# Designing a nanobody against a phage associated protein

Target, a phage associated protein or one domain of it: MTLFVKYEDLDERIAEVRYHRVEGTTSTVCTVILHSGFVVVGHSAALNSEAFVAETGHELAYQDALQNLLALEAYRIKENAHDAQQKES

Starting nanobody (VHH): EVQLVESGGGLVQPGGSLRLSCAASGRTSLVLQSGWYRQAPGKGRELVAGILTKGSSPGYADSVKGRFTISRDNAKNTLYLQMNSLRPEDTAVYYCAFLRLNFRGSRPRLYDYWGQGTLVTVSS

Folding the sequences together gives this model.
């Protein structure tokens, strides 16, 4: 049995992760590149420069990128289930 | 580190209701999804209901749709499962699970964390 959104091979699908801090801001952008060539992007920002911690920015941006990918997978699962229901009727 | 403790299980007659709780403590950030699973004797563990941390659309197994409701109270770090119209086939040990990012080590990895389970018995 898998979790709600399938994840057990997600770590193996990731080919590369890149980070960059947006100059002059507290924003960190995380780009996740899958072996398929699909790209998903995540973002984090601290409220102000005093709250900024680079490691936290990376972690939160990576989480945001993966959350966006999981949302696409949840969409696919629901649309496939709907299409299967229509074919059965 | 996150620790999950389920509660609310027990013996109930068919048609009855129970509300399960999953209290999370420790590091509760970086969770991507959470859910309820169950395992009946002699069977594999199956998904009952799940919810993404980002997104509003919970998912349910077909066997529980319309009867069970998953919800989360972020202020209390608690995940709930409201179980209505219970049937004998709902008898199982119910587990909550969190999928969390872990940044210890050479690269970030996804880990699932499980509670110890709470027994639900639906019987006449």
């Amino acid at each position: 049995m898998t979790l709600f959104v399938k994840y057990e091979d997600l770590d193996e699908r990731i080919a590369e992760v890149r980070y960059h801090r947006v100059e002059g801001t507290t924003s960190t952008v995380c780009t996740v590149i899958l072996h398929s060539g699909f790209v998903v992007v995540g973002h984090s920002a601290a409220l102000n420069s005093e709250a900024f911690v680079a490691e936290t920015g990376h972690e939160l941006a990576y989480q945001d990128a993966l959350q966006n990918l999981l949302a696409l997978e949840a969409y696919r699962i629901k649309e496939n289930a709907h299409d299967a229901q229509q074919k059965e009727s | 580190e996150v620790q999950l403790v389920e509660s609310g299980g027990g013996l109930v007659q068919p048609g009855g209701s129970l509300r399960l709780s999953c209290a999370a403590s420790g590091r509760t950030s970086l969770v991507l999804q959470s859910g309820w699973y169950r395992q009946a004797p002699g069977k594999g563990r199956e998904l009952v209901a799940g919810i993404l941390t980002k997104g509003s659309s919970p998912g349910y197994a077909d066997s529980v749709k319309g009867r069970f409701t998953i919800s989360r109270d972020n202020a209390k770090n608690t995940l709930y499962l409201q179980m209505n119209s219970l049937r004998p086939e709902d008898t199982a040990v119910y587990y909550c699970a969190f999928l969390r990012l872990n940044f210890r080590g050479s690269r970030p990895r996804l880990y699932d964390y499980w509670g110890q389970g709470t027994l639900v018995t639906v019987s006449s």

The site combines the target's N-terminal stretch with a helical face that includes Glu59, Tyr62, Gln63, Gln67 and Leu70. All three CDRs of the starting binder reach it. Numbering is sequential along each chain and follows no antibody scheme.

Every structure and outcome here is computed, and none comes from a binding experiment. Each step edits the binder and compares it with the working design, the best one so far.

## CDR3 and the target's Asp11

Step 1. What does L110T do in CDR3?

Result: The variant is superior by the score and becomes the working design. Binder Leu110 rests against target Tyr7 and Leu10, with a backbone hydrogen bond to Asp11. Threonine gives up Leu10 but keeps the other two contacts, and its side chain now touches and hydrogen-bonds to Asp11. A small hydroxyl-bearing residue probably suits this acidic neighbor better than a hydrocarbon does.

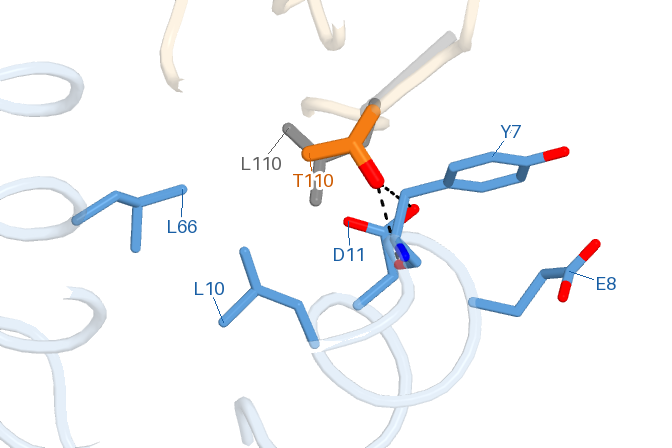
L110T near target Tyr7, Leu10 and Asp11, with the old side chain gray, the new one orange and the target's residues blue. Here and below, any dashes link polar atoms that lie close in one sampled model; the text goes by what most predictions agree on, which may be fewer bonds.

## CDR1 and its neighboring loops

Step 2. How does S29H + G50M fare?

Result: This pair is inferior by the score and is dropped. Position 29 in CDR1 makes no lasting contact as either residue. In CDR2, Met50 leans on target Phe4, which glycine only grazes, but binder Gln33 loses Phe4 and binder Leu47 loses target Thr2. Methionine may displace existing contacts, though neither edit is tested alone.

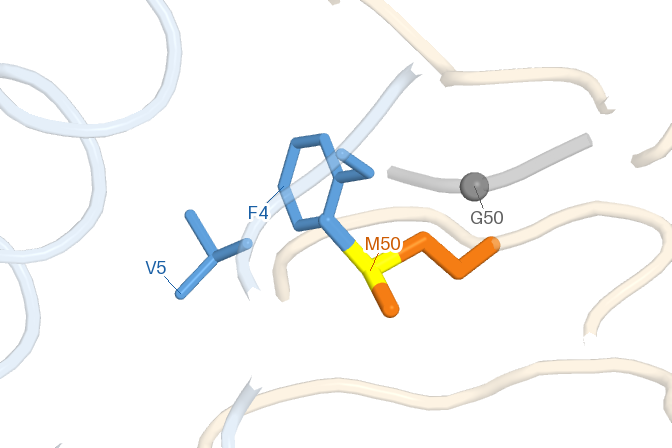
G50M beside target Phe4 and Val5.

Step 3. What comes of L30Y + L101I?

Result: By the score the pair is superior, and both edits are carried forward. In CDR1, Leu30 lies against target Glu59 and Gln63, whereas Tyr30 lies against Glu59 and Leu60 and hydrogen-bonds to Glu59. Tyrosine offers both a broad ring and a donor for the carboxylate. In CDR3, Ile101 keeps target Tyr62 and Gln63 and regains Leu66, a contact leucine makes in the starting design. The credit cannot be divided between the edits.

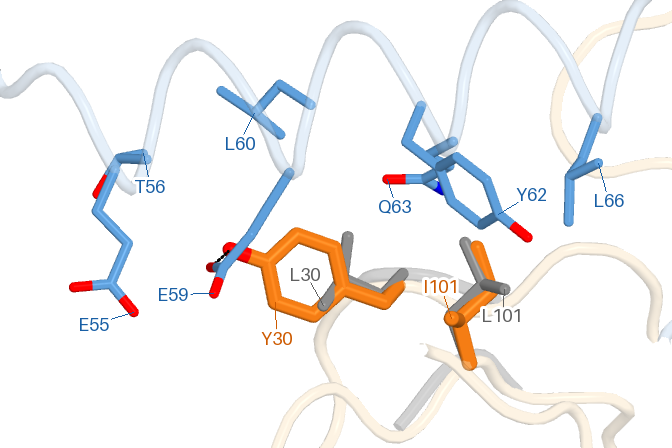
L30Y + L101I among target Glu59, Leu60, Tyr62, Gln63 and Leu66.

Step 4. Does S34M make a difference in CDR1?

Result: The variant is level by the score, so the working design stands. Serine and methionine both merely brush target Phe4, and the longer side chain finds no new partner.

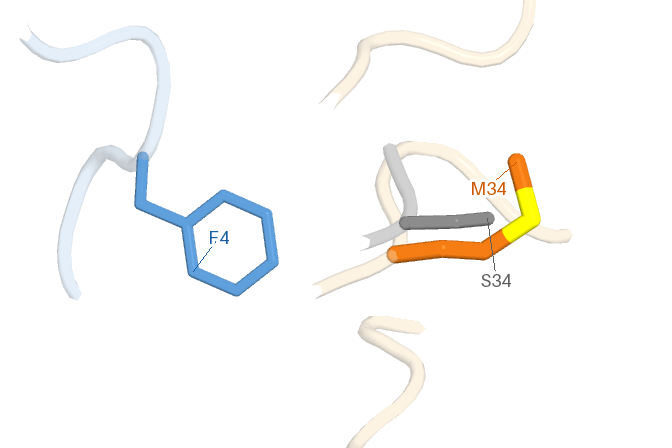
S34M near target Phe4.

Step 5. What happens with G35D + T53V?

Result: The score is essentially unchanged, and neither edit is kept. In CDR1, Gly35 only skims target Phe4, while Asp35 forms a salt bridge with target Lys6. In CDR2, valine loses the faint touch of Thr53 on target Gln67. Binder Leu32 also loses its backbone hydrogen bond and side-chain contact with Gln67, and binder Gln33 leaves Phe4. The new charge pair may simply offset these losses.

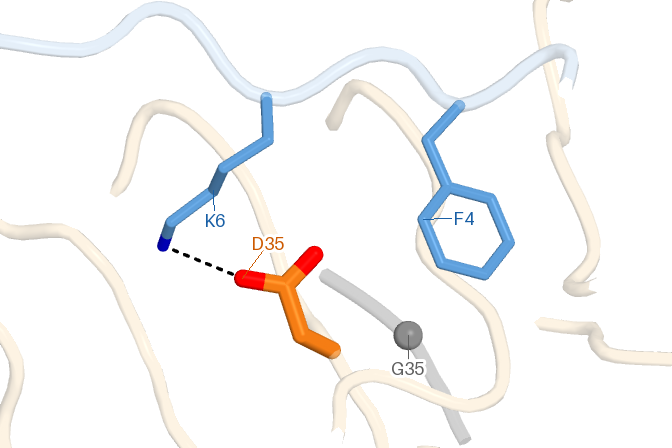
G35D with target Phe4 and Lys6.

Step 6. And with G35L + G50E?

Result: The variant is far inferior by the score and is discarded. Leu35 finds no stable partner. Glu50, unlike the glycine it replaces, reaches target Phe4 and Val5 and hydrogen-bonds to the Val5 backbone. The binder settles differently: its Leu99 gains target Tyr7, but its Leu32 loses Gln67 and its Gln33 loses Phe4. Filling both glycine positions may crowd the target's N-terminal stretch, with a charge placed among hydrophobic side chains.

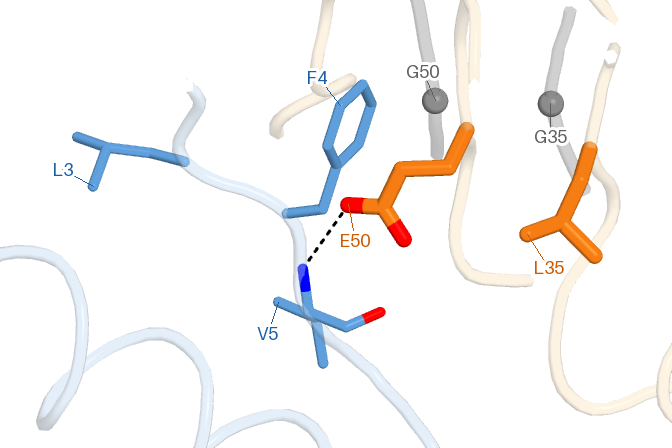
G35L + G50E near target Leu3, Phe4 and Val5.

## Around the rim of the site

Step 7. What is the effect of I51L in CDR2?

Result: The two designs are about equal by the score, and Ile51 stays. Neither isomer engages the target consistently, so the interface probably has little to respond to.

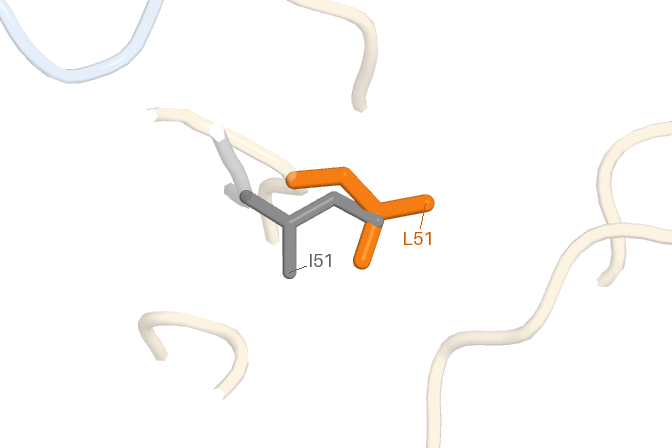
I51L, with no target residue close enough to be drawn.

Step 8. How does R107Y compare in CDR3?

Result: It is neither superior nor inferior by the score, and it is not adopted. Binder Arg107 hydrogen-bonds to the backbone of target Ile14, while tyrosine makes no persistent contact. That bond apparently contributes little to predicted binding.

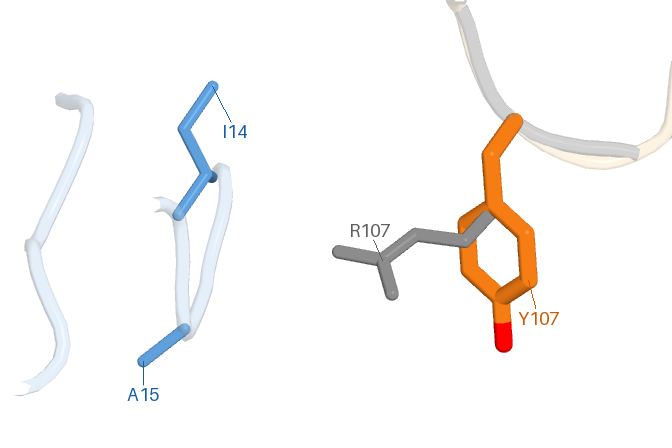
R107Y near target Ile14 and Ala15.

Step 9. What follows from Y30N + T53A?

Result: The working design stays, since this pair is inferior by the score. Asn30 only grazes target Gln63, giving up tyrosine's hold on Glu59 and Leu60. Ala53 sits closer against target Gln67 than threonine does. New hydrogen bonds link binder Ser29 to target Gln63, and binder Ser57 and Pro58 to target Lys78. However, the backbone bonds from binder Val31 to Gln63 and from binder Leu32 to Gln67 disappear. Asparagine may be too short to hold CDR1 on the helix, although its effect is not isolated.

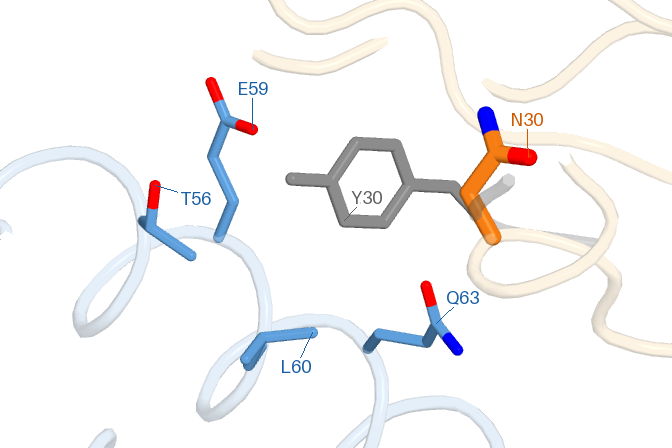
Y30N facing target Thr56, Glu59, Leu60 and Gln63.

## CDR3 and the target's N-terminus

Step 10. What does L99A + R104T do?

Result: This variant is superior by the score and takes over as the working design. Binder Leu99 only brushes target Leu70, whereas Ala99 nestles against target Met1 and Leu3. Binder Gln33 and Ala97 also gain Leu3, and binder Leu52 gains target Val5. Position 104 has no regular partner as arginine or threonine. The smaller residue at 99 plausibly makes room for the target's N-terminus, but a contribution from R104T cannot be excluded.

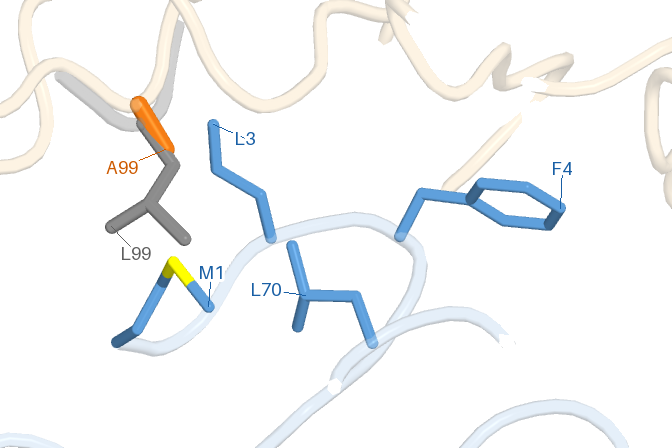
L99A with target Met1, Leu3, Phe4 and Leu70.

## CDR1 and CDR2 along the target helix

Step 11. How does V31T + T53V turn out?

Result: By the score it is far inferior, and it is set aside. The backbone of binder Val31 hydrogen-bonds to target Gln63 and Gln67, but Thr31 keeps only Gln63. Position 53 goes from skimming both glutamines to skimming Gln67 alone. The binder repositions, its Gln33 and Ala99 meeting target Tyr7 and its Asp112 nearing the like-charged target Glu8. Binder Gln33 and Tyr37 lose target Leu3, and Tyr37 loses its bond to the Phe4 backbone. Changes at the helix thus seem to reach the N-terminal contacts.

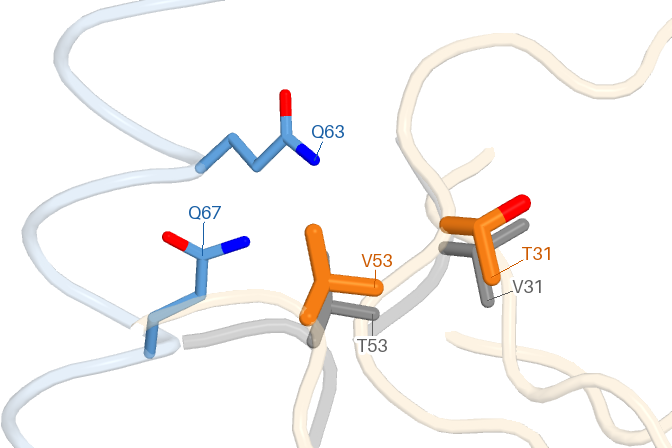
V31T + T53V beside target Gln63 and Gln67.

Step 12. What about T53V + S57I, both in CDR2?

Result: The pair is inferior by the score and is not kept. Val53 retains only a light touch on target Gln67, and position 57 stays clear of the target before and after. Binder Leu32 loses its backbone bond to Gln67, while binder Gln33 loses target Val5 and its bond to the Phe4 backbone. The edited residues' own contacts explain little, though removing two hydroxyls may alter the loop.

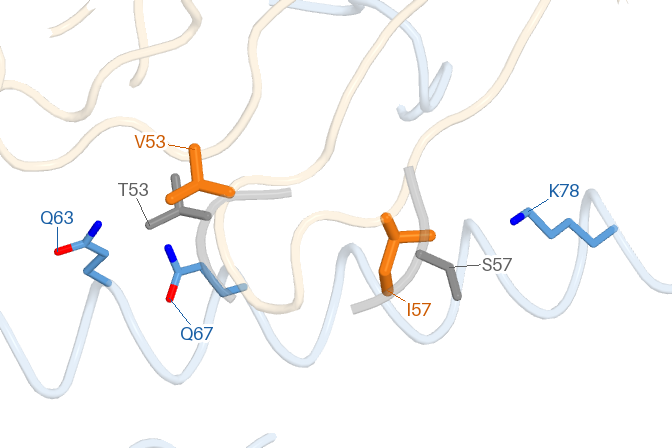
T53V + S57I with target Gln63, Gln67 and Lys78.

Step 13. Where does V31T + P58T land?

Result: It is inferior by the score, leaving the working design in place. Thr31 makes neither of valine's backbone bonds and only grazes target Gln63 and Gln67. In CDR2, position 58 trades a faint contact with target Phe4 for one with Leu3. Binder Thr110 gains target Tyr7, but binder Leu32 loses Gln67 and binder Gln33 loses Leu3. CDR1 appears less firmly seated.

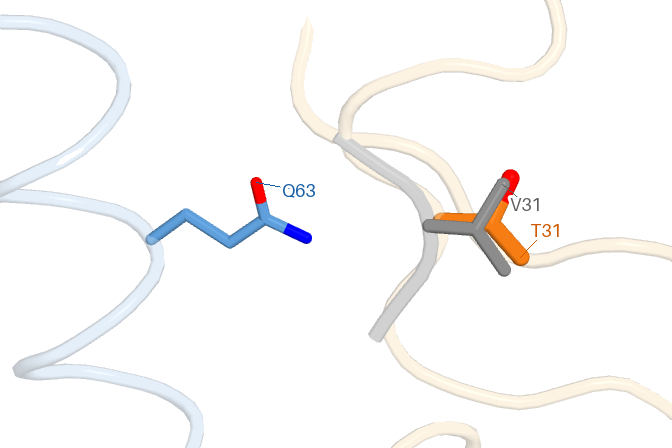
V31T beside target Gln63.

Step 14. What is the outcome of V31T + S57I?

Result: The score marks this pair as inferior, and it is dropped. Thr31 keeps the backbone bond to target Gln63 without the one to Gln67. Ile57 brushes target Phe4, where serine has no contact. Binder Tyr37 loses its bond to the Phe4 backbone, binder Ala99 leaves target Met1, and binder Thr110 no longer rests against target Asp11. The slight new contact seems a poor exchange.

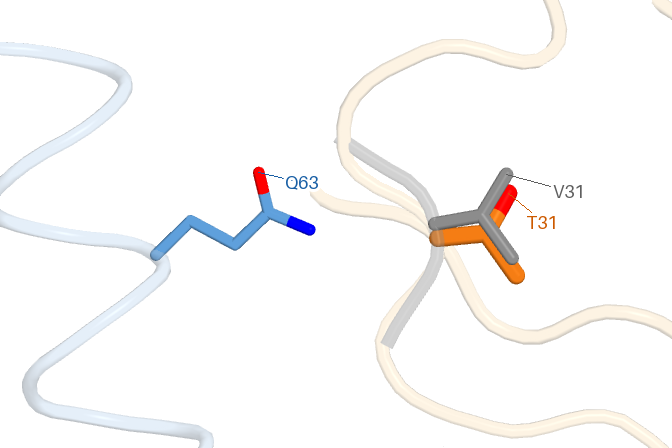
V31T, from the pair with S57I, near target Gln63.

Step 15. What does L52I do in CDR2?

Result: The variant is far inferior by the score, so Leu52 stays. Leucine bridges target Val5 and Leu70, but isoleucine reaches only Leu70. Binder Tyr30 loses target Gln63, binder Val31 its bond to Gln67, and binder Gln33 its contact with Leu3. Binder Ala99 and Thr110 meet target Tyr7, and binder Asp112 approaches target Glu8. Both isomers are equally large and hydrophobic, so shape is the likely cause: isoleucine branches nearer the backbone and may be unable to span the gap.

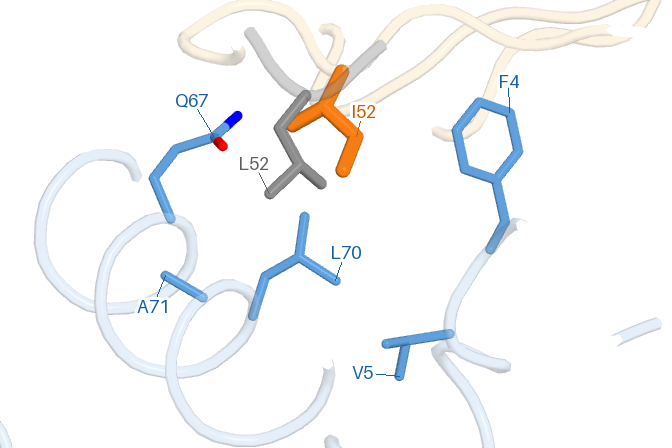
L52I among target Phe4, Val5, Gln67, Leu70 and Ala71.

Step 16. What does V31T do alone?

Result: Alone it is far inferior by the score, and Val31 is retained. The backbone bond to target Gln67 goes, while that to Gln63 remains. The binder moves, bringing its Gln33, Ala99 and Thr110 onto target Tyr7. Binder Tyr37 loses target Leu3 and Phe4, and binder Leu52 loses Val5. Threonine resembles valine in shape, so exchanging a methyl for a hydroxyl may unsettle the loop that presents these backbone groups. This edit could account for the outcomes of steps 11, 13 and 14.

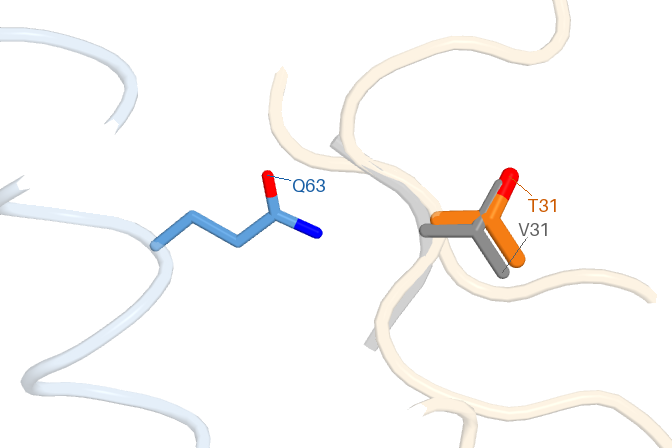
The single edit V31T near target Gln63.

Step 17. How does T53V + P58T perform?

Result: Against the working design it is inferior by the score, and it is not adopted. Val53 only skims target Gln67. Thr58 replaces proline's light touch on target Phe4 with a backbone bond to Lys78, and binder Ala99 and Thr110 gain target Tyr7. Yet binder Val31 and Leu32 both lose their backbone bonds to Gln67, and binder Gln33 loses Leu3. These losses probably outweigh the bond at the rim.

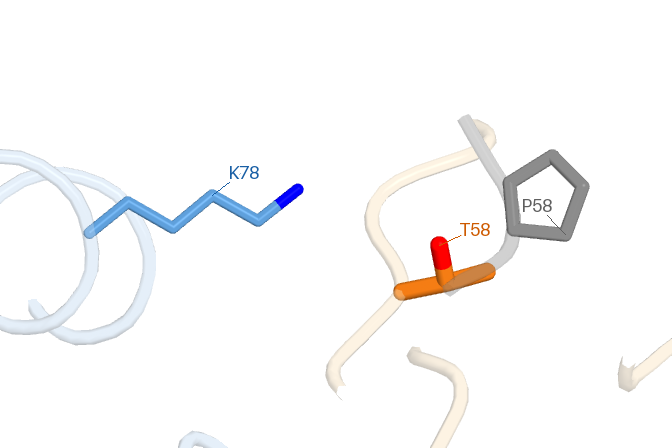
P58T beside target Lys78.

Step 18. What results from V31T + S56G?

Result: This pair is far inferior by the score and is discarded. Thr31 again bonds to target Gln63 but not Gln67, and position 56 in CDR2 stays off the target as either residue. Binder Ala99 and Thr110 gain target Tyr7, while binder Gln33 loses Val5 and its bond to the Phe4 backbone, and binder Tyr37 loses Leu3. The outcome resembles V31T alone, so glycine offers no evident rescue.

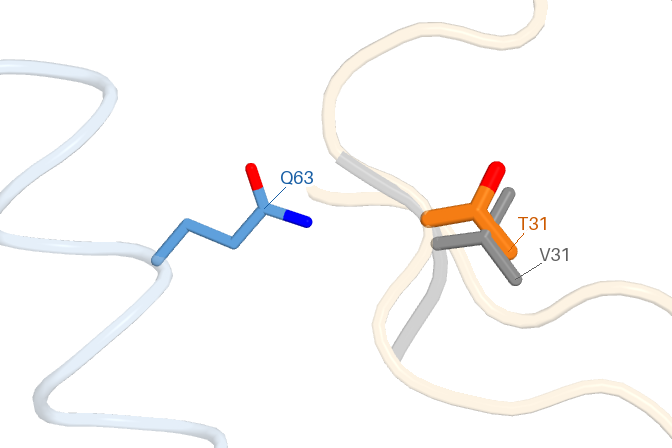
V31T, from the pair with S56G, next to target Gln63.

## What this target wants from a binder

The best design overall comes from step 10 and carries L30Y + L99A + L101I + R104T + L110T. It is far superior to the start by the score, and its interface is predicted with confidence.

Final sequence: EVQLVESGGGLVQPGGSLRLSCAASGRTSYVLQSGWYRQAPGKGRELVAGILTKGSSPGYADSVKGRFTISRDNAKNTLYLQMNSLRPEDTAVYYCAFARINFTGSRPRTYDYWGQGTLVTVSS

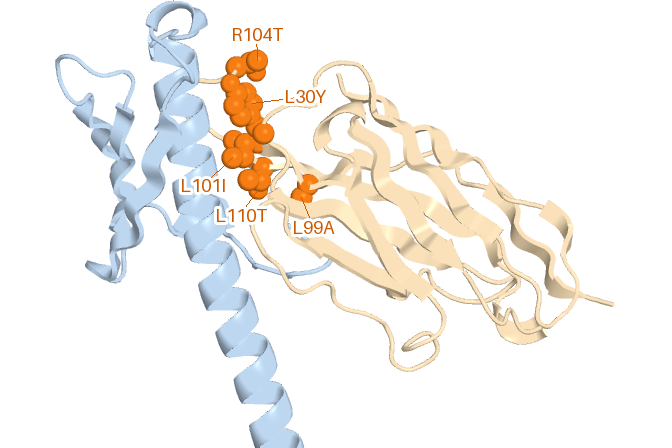
The whole final complex, with the target pale blue, the binder pale orange and the side chains that differ from the start as orange spheres.

Along the target helix, the predictions favor a binder whose Val31 and Leu32 backbones hydrogen-bond to target Gln63 and Gln67. Around them, binder Tyr30 offers a ring and a donor to target Glu59, hydrophobic binder Ile101 and Phe103 cover target Tyr62, and binder Lys54 pairs with target Asp64.

At the target's N-terminus, they favor room and backbone hydrogen bonds. A small binder Ala99 accommodates target Met1 and Leu3, while binder Gln33 and Tyr37 bond to the backbone of target Phe4. Binder Leu52 links the two surfaces through target Val5 and Leu70. Beside target Asp11, a small donor such as binder Thr110 is preferred to leucine.

The single edits offer the firmest lessons: threonine at 110, valine at 31 and leucine at 52. Support for Tyr30, Ala99 and Ile101 comes from paired edits, and the other contacts are modelled but untested.

The predictions argue against threonine at 31 and isoleucine at 52, and more tentatively against large residues at 50 or valine at 53. The substitutions tried at 34, 51 and 107 change little. Above all, they disfavor new contacts with target Tyr7 or Lys78 that come at the expense of the hold on Gln67 and Leu3.